Editing a minibinder against a CSD domain-containing protein

The target was a CSD domain-containing protein from Candidatus Kaiserbacteria.

Target sequence: MALERGVVKFFNDEKGYGFLITGEDEELFFHRRNGREVTQAADGALSLSYEPLPKGTCPKTYRTVLFERGRDAKGPVAERWGFDPNPKPCIKINWKGQGGHKYWPKVARPGST

Starting binder sequence: STEELYELLEGLGEEIDLEEIAEEAKEYIENMSADELEDLMNKVSNIMFDIMYENGEVSDAVLDAASEIMEAAQDKYDERLLEEQ

Here is the predicted structure of the unmutated complex.
Amino acid sequence: MALERGVVKFFNDEKGYGFLITGEDEELFFHRRNGREVTQAADGALSLSYEPLPKGTCPKTYRTVLFERGRDAKGPVAERWGFDPNPKPCIKINWKGQGGHKYWPKVARPGST
Amino acid sequence: STEELYELLEGLGEEIDLEEIAEEAKEYIENMSADELEDLMNKVSNIMFDIMYENGEVSDAVLDAASEIMEAAQDKYDERLLEEQ
Repeated sequence: MALERGVVKFFNDEKGYGFLITGEDEELFFHRRNGREVTQAADGALSLSYEPLPKGTCPKTYRTVLFERGRDAKGPVAERWGFDPNPKPCIKINWKGQGGHKYWPKVARPGST
Repeated sequence: STEELYELLEGLGEEIDLEEIAEEAKEYIENMSADELEDLMNKVSNIMFDIMYENGEVSDAVLDAASEIMEAAQDKYDERLLEEQ
């Protein structure tokens, strides 16, 4: 499984899910239950372990995550994800997009059409 | 102080002196740590979510002010990450 990088755009702690955004400005759904500890091999390679993150994990906005891409009926998802242990600037969220509405309140109405 | 900053940010919902709110917030950002900047960005996101939840929308002026704060915060956060390398 190839690992991709994204940043947390928004996370709803009460519902346990949010959206991350990639360097290509793509949003992916992610859920707390699919969070995993990240391990680093001796050569520096990063991988997601089978060890789940703590139940109370609350990803903050702009935290860098590593994830495995997937897709479900609602769109692209991070099937497993974890915190990048050595984050570096690689992705910026464009908060001032045209109208801006596209990036701000998307997570307020999950499943809404 | 951080508390003064967060009281200032609550003013985003008042739509009064939005340019001043953004300018003052940027001054605070210059001296904040990576951890403080994470908390700041999370706070602004929650304020914007609350405005949208209560009103069903957010004005372009409020969105612009919040976006200026968020972009400054993420730029400074990235700076802090590079300092740790």

All structures and outcomes described here were predicted by computation, and none was measured.

The first variant changed phenylalanine 49 to asparagine in the binder's third helix, and predicted affinity increased. The phenylalanine ring had rested against the target's Phe10 and Ala108, whereas the smaller, polar asparagine lay against its Pro105. Binder Glu71 also lost contact with target Lys96. These contacts did not readily explain the gain. The variant became the parent sequence, the basis for further edits.

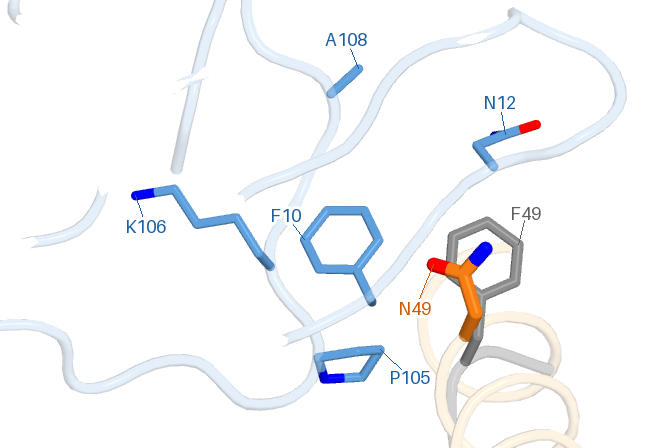
Phenylalanine 49 to asparagine near target Phe10, Pro105 and Ala108, with the old side chain gray, the new one orange and target residues blue. Each close-up shows one of several predicted models, with close polar atoms joined by dashes; the text counts only contacts that most of the models share.

Changing asparagine 46 to glutamine, in the same helix, decreased predicted affinity. The edit kept the amide and lengthened its reach, but neither residue touched the target consistently, so the cause was unclear. Asn46 stayed.

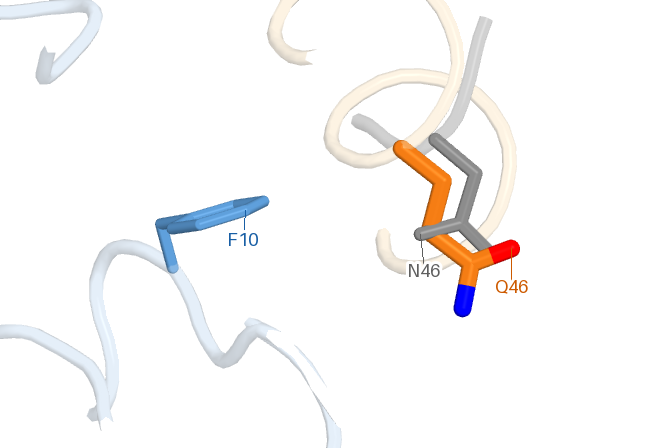
Asparagine 46 to glutamine, with target Phe10.

In the fourth helix, glutamine 74 to methionine caused a large decrease in predicted affinity. Glutamine had nestled against the target's Tyr62 and Ile93 and formed hydrogen bonds with the Ile93 backbone and Trp95. The variant could not be placed reliably on the target. Methionine is similar in length but has no amide, so losing those bonds was a plausible cause. Gln74 was retained.

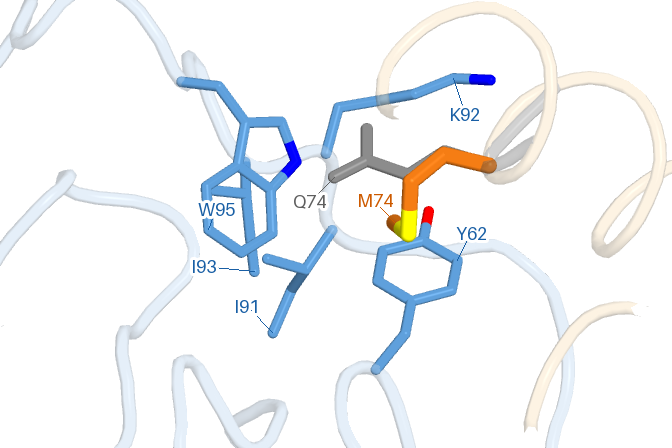
Glutamine 74 to methionine, overlaid on the parent pose beside target Tyr62, Ile93 and Trp95.

When asparagine 49 was changed to tyrosine, predicted affinity decreased. The ring met the target's Phe10 and Trp104 in place of Pro105. New contacts appeared elsewhere, including a hydrogen bond from binder Ser45 to the backbone of target Lys9, but binder Met70 and Leu81 lost their respective contacts with target Trp104 and Pro89. Accommodating the ring in this sequence may have disturbed the fourth helix's packing. The edit was set aside.

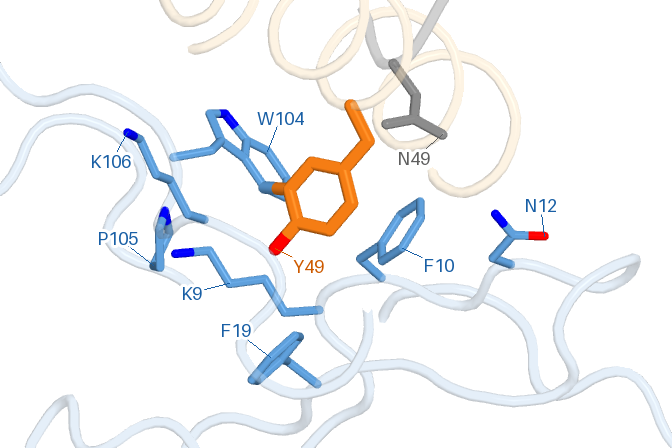
Asparagine 49 to tyrosine, with target Lys9, Phe10, Trp104 and Pro105.

The next variant combined asparagine 42 to threonine with serine 45 to alanine, both in the third helix, and predicted affinity increased. Asn42 had leaned on target Lys60, while Thr42 formed a hydrogen bond with the backbone of target Thr61. Ser45 had only grazed the target, while Ala45 sat against its Trp104. Among other shifts, binder Met52 gained contact with that tryptophan and Met70 lost it. A short hydrogen-bonding side chain and a methyl group beside an aromatic ring both made chemical sense, but their contributions could not be separated. Both edits joined Asn49 in the parent sequence.

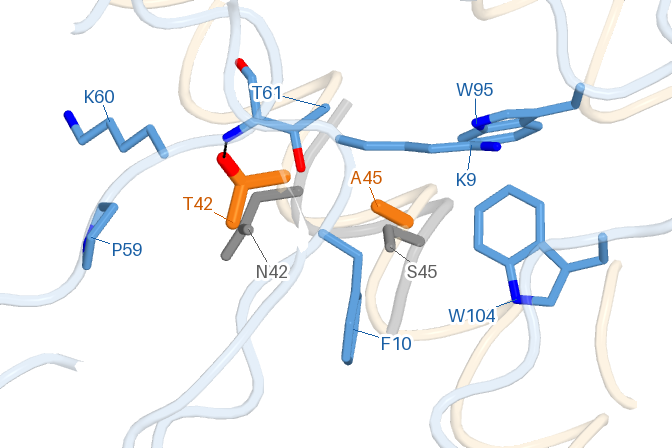
Asparagine 42 to threonine and serine 45 to alanine, with target Lys60, Thr61 and Trp104.

Pairing glutamine 74 to histidine with leucine 81 to phenylalanine, in the fourth helix, sharply decreased predicted affinity. Gln74 had bonded to the backbone of target Ile93, and Leu81 had covered the target's Pro87, Lys88 and Pro89. No dependable bound arrangement emerged. Either rigid ring might have fitted poorly, and both edits were dropped.

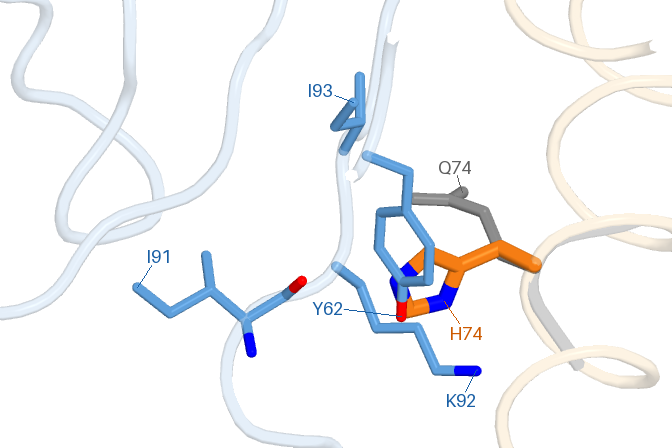
Glutamine 74 to histidine, overlaid on the parent pose beside target Tyr62 and Ile93.

With threonine 42 changed to leucine, predicted affinity decreased greatly. Leucine has no hydroxyl to offer the backbone of target Thr61, and its bulk may have crowded that loop, although the binder's position was too uncertain to tell. Thr42 remained.

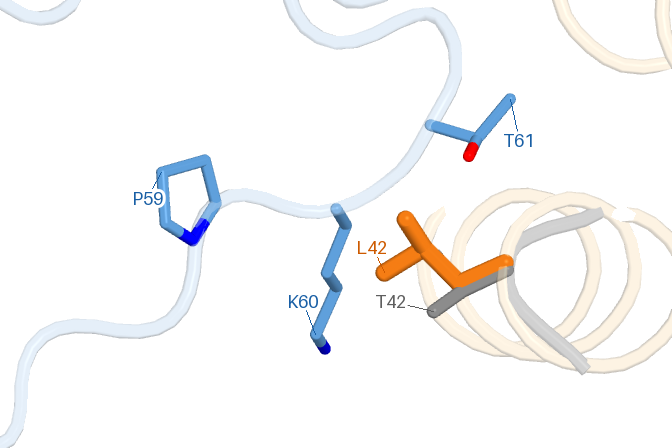
Threonine 42 to leucine, overlaid on the parent pose beside target Pro59, Lys60 and Thr61.

Changing glutamate 38 to lysine, in the third helix, produced a steep decrease in predicted affinity. Glutamate had lain against the target's Lys60 and Arg63, both positively charged. The variant gave no trustworthy complex, but repulsion between like charges was a reasonable explanation. The parent sequence kept Glu38.

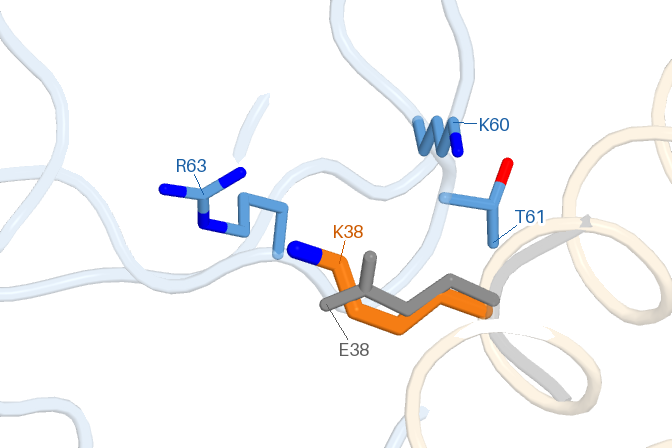
Glutamate 38 to lysine, overlaid on the parent pose beside target Lys60 and Arg63.

Methionine 41 to phenylalanine and aspartate 78 to glutamate, made together, strongly decreased predicted affinity. From the third helix, Met41 had touched target Thr61 and Tyr62. From the fourth, Asp78 had formed a hydrogen bond with that tyrosine and a salt bridge with target Lys92. The variant's placement was unresolved. A stiffer ring or a longer acid could each have upset the fit around Tyr62, and neither was kept.

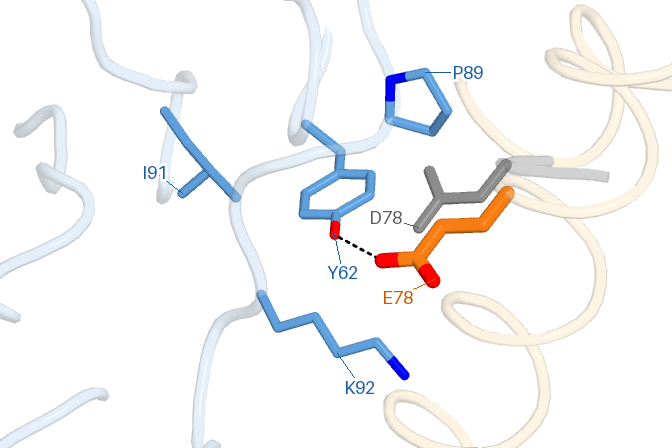
Aspartate 78 to glutamate, with target Tyr62, Pro89 and Lys92.

For aspartate 78 to tyrosine, the result was a large decrease in predicted affinity. Tyrosine still touched the target's Tyr62 and Pro89 and added a hydrogen bond to its Ile91 backbone. However, the hydrogen bond from this position to Tyr62 and the salt bridge to Lys92 disappeared, and binder Gln74 no longer packed against target Ile93. The new contacts apparently could not replace those of the short acid, so Asp78 stayed.

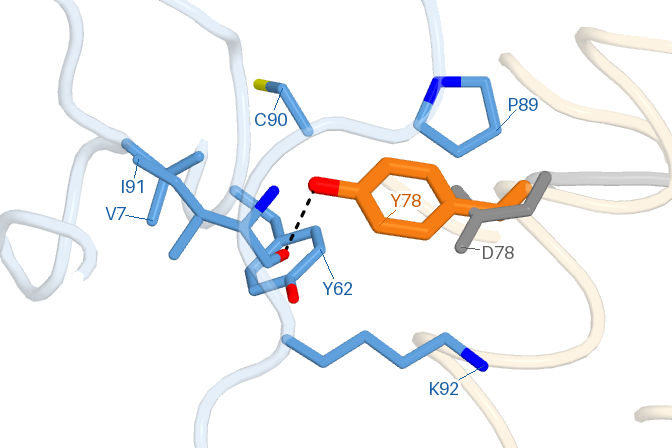
Aspartate 78 to tyrosine, with target Tyr62, Pro89, Ile91 and Lys92.

After glutamate 38 was changed to arginine, predicted affinity decreased sharply. The binder shifted on the target, with the arginine away from target Lys60 and Arg63 and only brushing Pro87. Binder Asp78 and Leu82 both lost contact with target Pro89. As with lysine, a positive charge seemed unwelcome at this basic patch, and the edit was discarded.

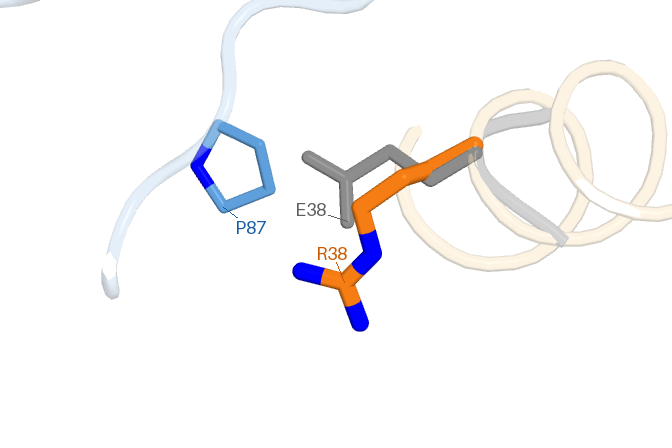
Glutamate 38 to arginine near target Pro87, with the parent binder overlaid on the new pose.

Threonine 42 to isoleucine greatly decreased predicted affinity. Isoleucine branches as threonine does, but carries an ethyl group in place of the hydroxyl. No reliable complex was obtained, though the result suggested that branching could not substitute for small size and a hydrogen bond to target Thr61. Thr42 was retained.

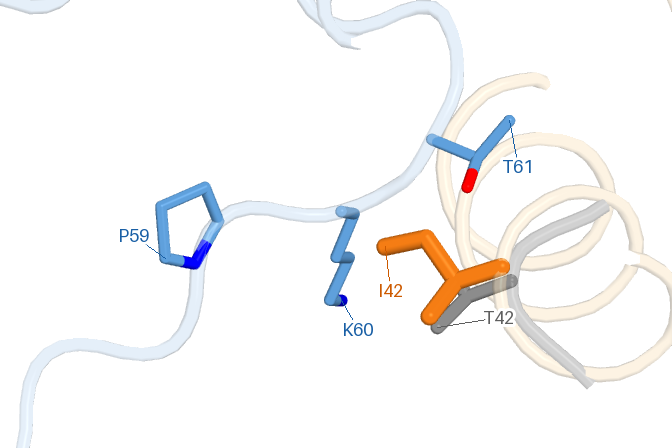
Threonine 42 to isoleucine, overlaid on the parent pose beside target Lys60 and Thr61.

A variant carrying threonine 42 to glutamate and tyrosine 53 to tryptophan, both in the third helix, showed a large decrease in predicted affinity. Glu42 lost the backbone hydrogen bond and merely skimmed target Cys58, Lys60 and Thr61. Trp53 reached target Arg109, whereas Tyr53 had made only glancing contact with target Asn12. The lost bond fitted the earlier results at position 42, but the tryptophan might also have contributed. Neither edit was carried forward.

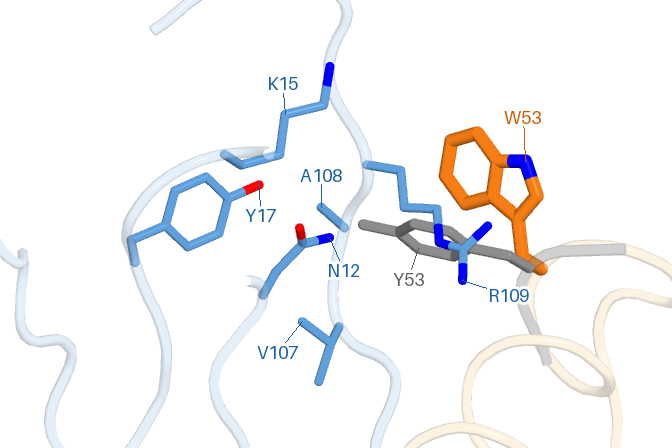
Tyrosine 53 to tryptophan, with target Asn12 and Arg109.

When alanine 45 to aspartate was combined with tyrosine 53 to lysine, predicted affinity decreased steeply. Ala45 had sat against target Trp104, where burying a charge would probably be costly, while Tyr53 had hardly engaged the target. With two edits and no credible bound structure, the cause remained open. Both were dropped.

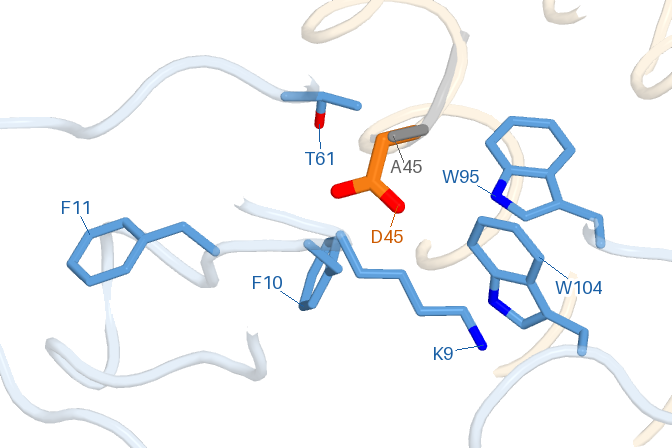
Alanine 45 to aspartate, overlaid on the parent pose beside target Phe10, Trp95 and Trp104.

Changing glutamine 74 to aspartate strongly decreased predicted affinity. Aspartate is shorter and cannot ordinarily donate a hydrogen bond from its side chain, so it probably could not reproduce glutamine's link to the backbone of target Ile93. Its own contacts could not be established, and Gln74 stayed.

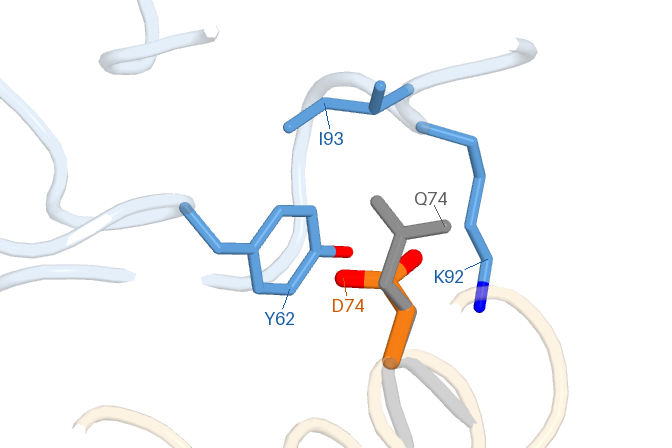
Glutamine 74 to aspartate, overlaid on the parent pose beside target Tyr62, Lys92 and Ile93.

Together, alanine 45 to glycine and asparagine 49 to glutamate led to a large decrease in predicted affinity. Glycine gave up the packing against target Trp104 and scarcely reached Trp95. Glu49 kept the contact with target Phe10 that Asn49 made in this parent sequence, and added a hydrogen bond to target Asn12. The missing methyl, glycine's tendency to loosen helices or the new charge could have outweighed that bond. The parent sequence stood.

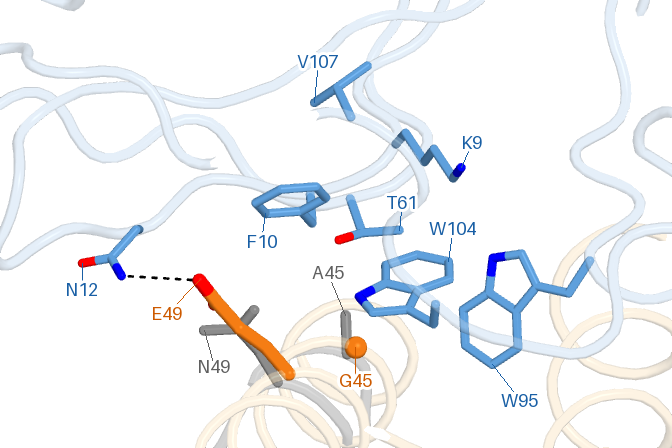
Alanine 45 to glycine and asparagine 49 to glutamate, with target Phe10, Asn12, Trp95 and Trp104.

Asparagine 49 to tyrosine was tried again, now alongside Thr42 and Ala45, and predicted affinity increased. Asparagine had touched target Phe10, while the broader tyrosine spanned both Phe10 and Pro105. Binder Ala66 gained contact with target Trp104 as Met52 lost it. The same edit had been unfavorable with Asn42 and Ser45, which suggested that the intervening edits let the ring settle differently. Tyr49 entered the parent sequence.

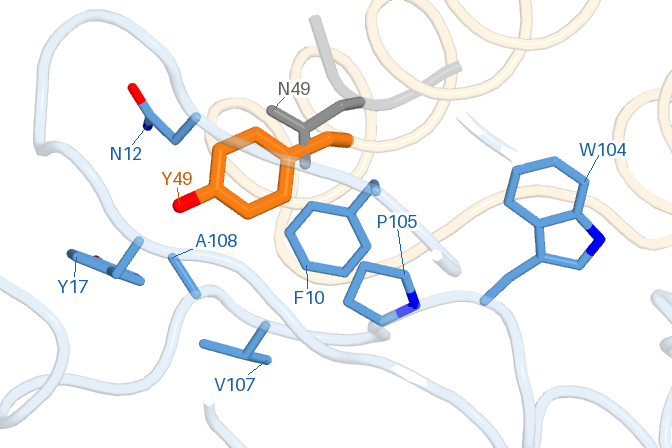
Asparagine 49 to tyrosine, with target Phe10, Trp104 and Pro105.

Leucine 63 to lysine, in the fourth helix, left predicted affinity essentially unchanged. Lysine preserved the contact with target Trp104, perhaps through its hydrocarbon stem, and also touched target His101, which gained a hydrogen bond from binder Asp64. The added contacts brought no clear benefit, so Leu63 remained.

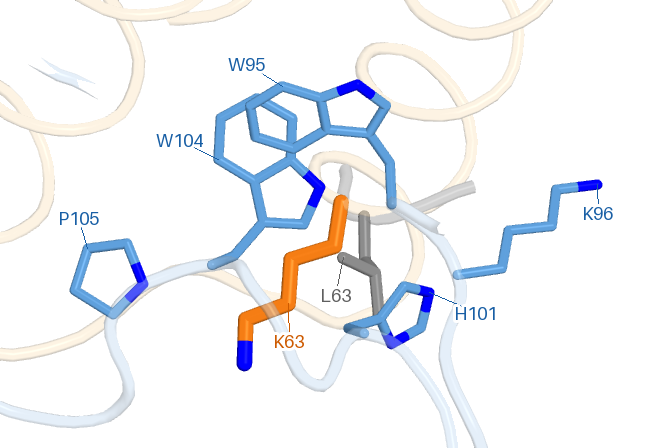
Leucine 63 to lysine, with target His101 and Trp104.

The best design carried asparagine 42 to threonine, serine 45 to alanine and phenylalanine 49 to tyrosine. Its predicted affinity was far higher than that of the starting binder, and its interface was modelled with confidence.

Final binder sequence: STEELYELLEGLGEEIDLEEIAEEAKEYIENMSADELEDLMTKVANIMYDIMYENGEVSDAVLDAASEIMEAAQDKYDERLLEEQ

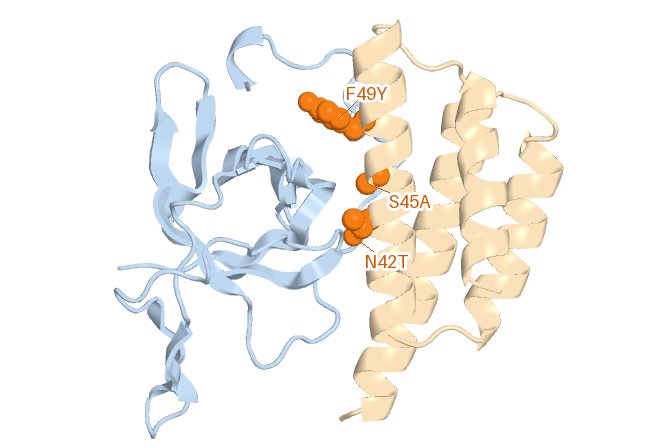
The final complex, with the target pale blue, the binder pale orange and side chains that differ from the start as orange spheres.

Against this target, the predictions favored precise polar contacts surrounded by nonpolar packing. On the binder's third helix, that meant acidic Glu38 beside target Lys60 and Arg63, small, hydrogen-bonding Thr42 at the backbone of target Thr61, and compact Ala45 against target Trp104. Aromatic Tyr49 across target Phe10 and Pro105 was favored only once Thr42 and Ala45 were present. On the fourth helix, the predictions favored the Gln74 amide at target Ile93 and Trp95, and the short acid Asp78 at target Tyr62 and Lys92. Binder Met41, Met48, Met70 and Leu81 supplied nonpolar packing, though none was edited alone, and position 63 tolerated lysine. The predictions argued against positive charge at position 38, larger hydrophobic residues at 42, and replacing Gln74 or Asp78. From paired edits only, they also cautioned against aspartate or glycine at 45.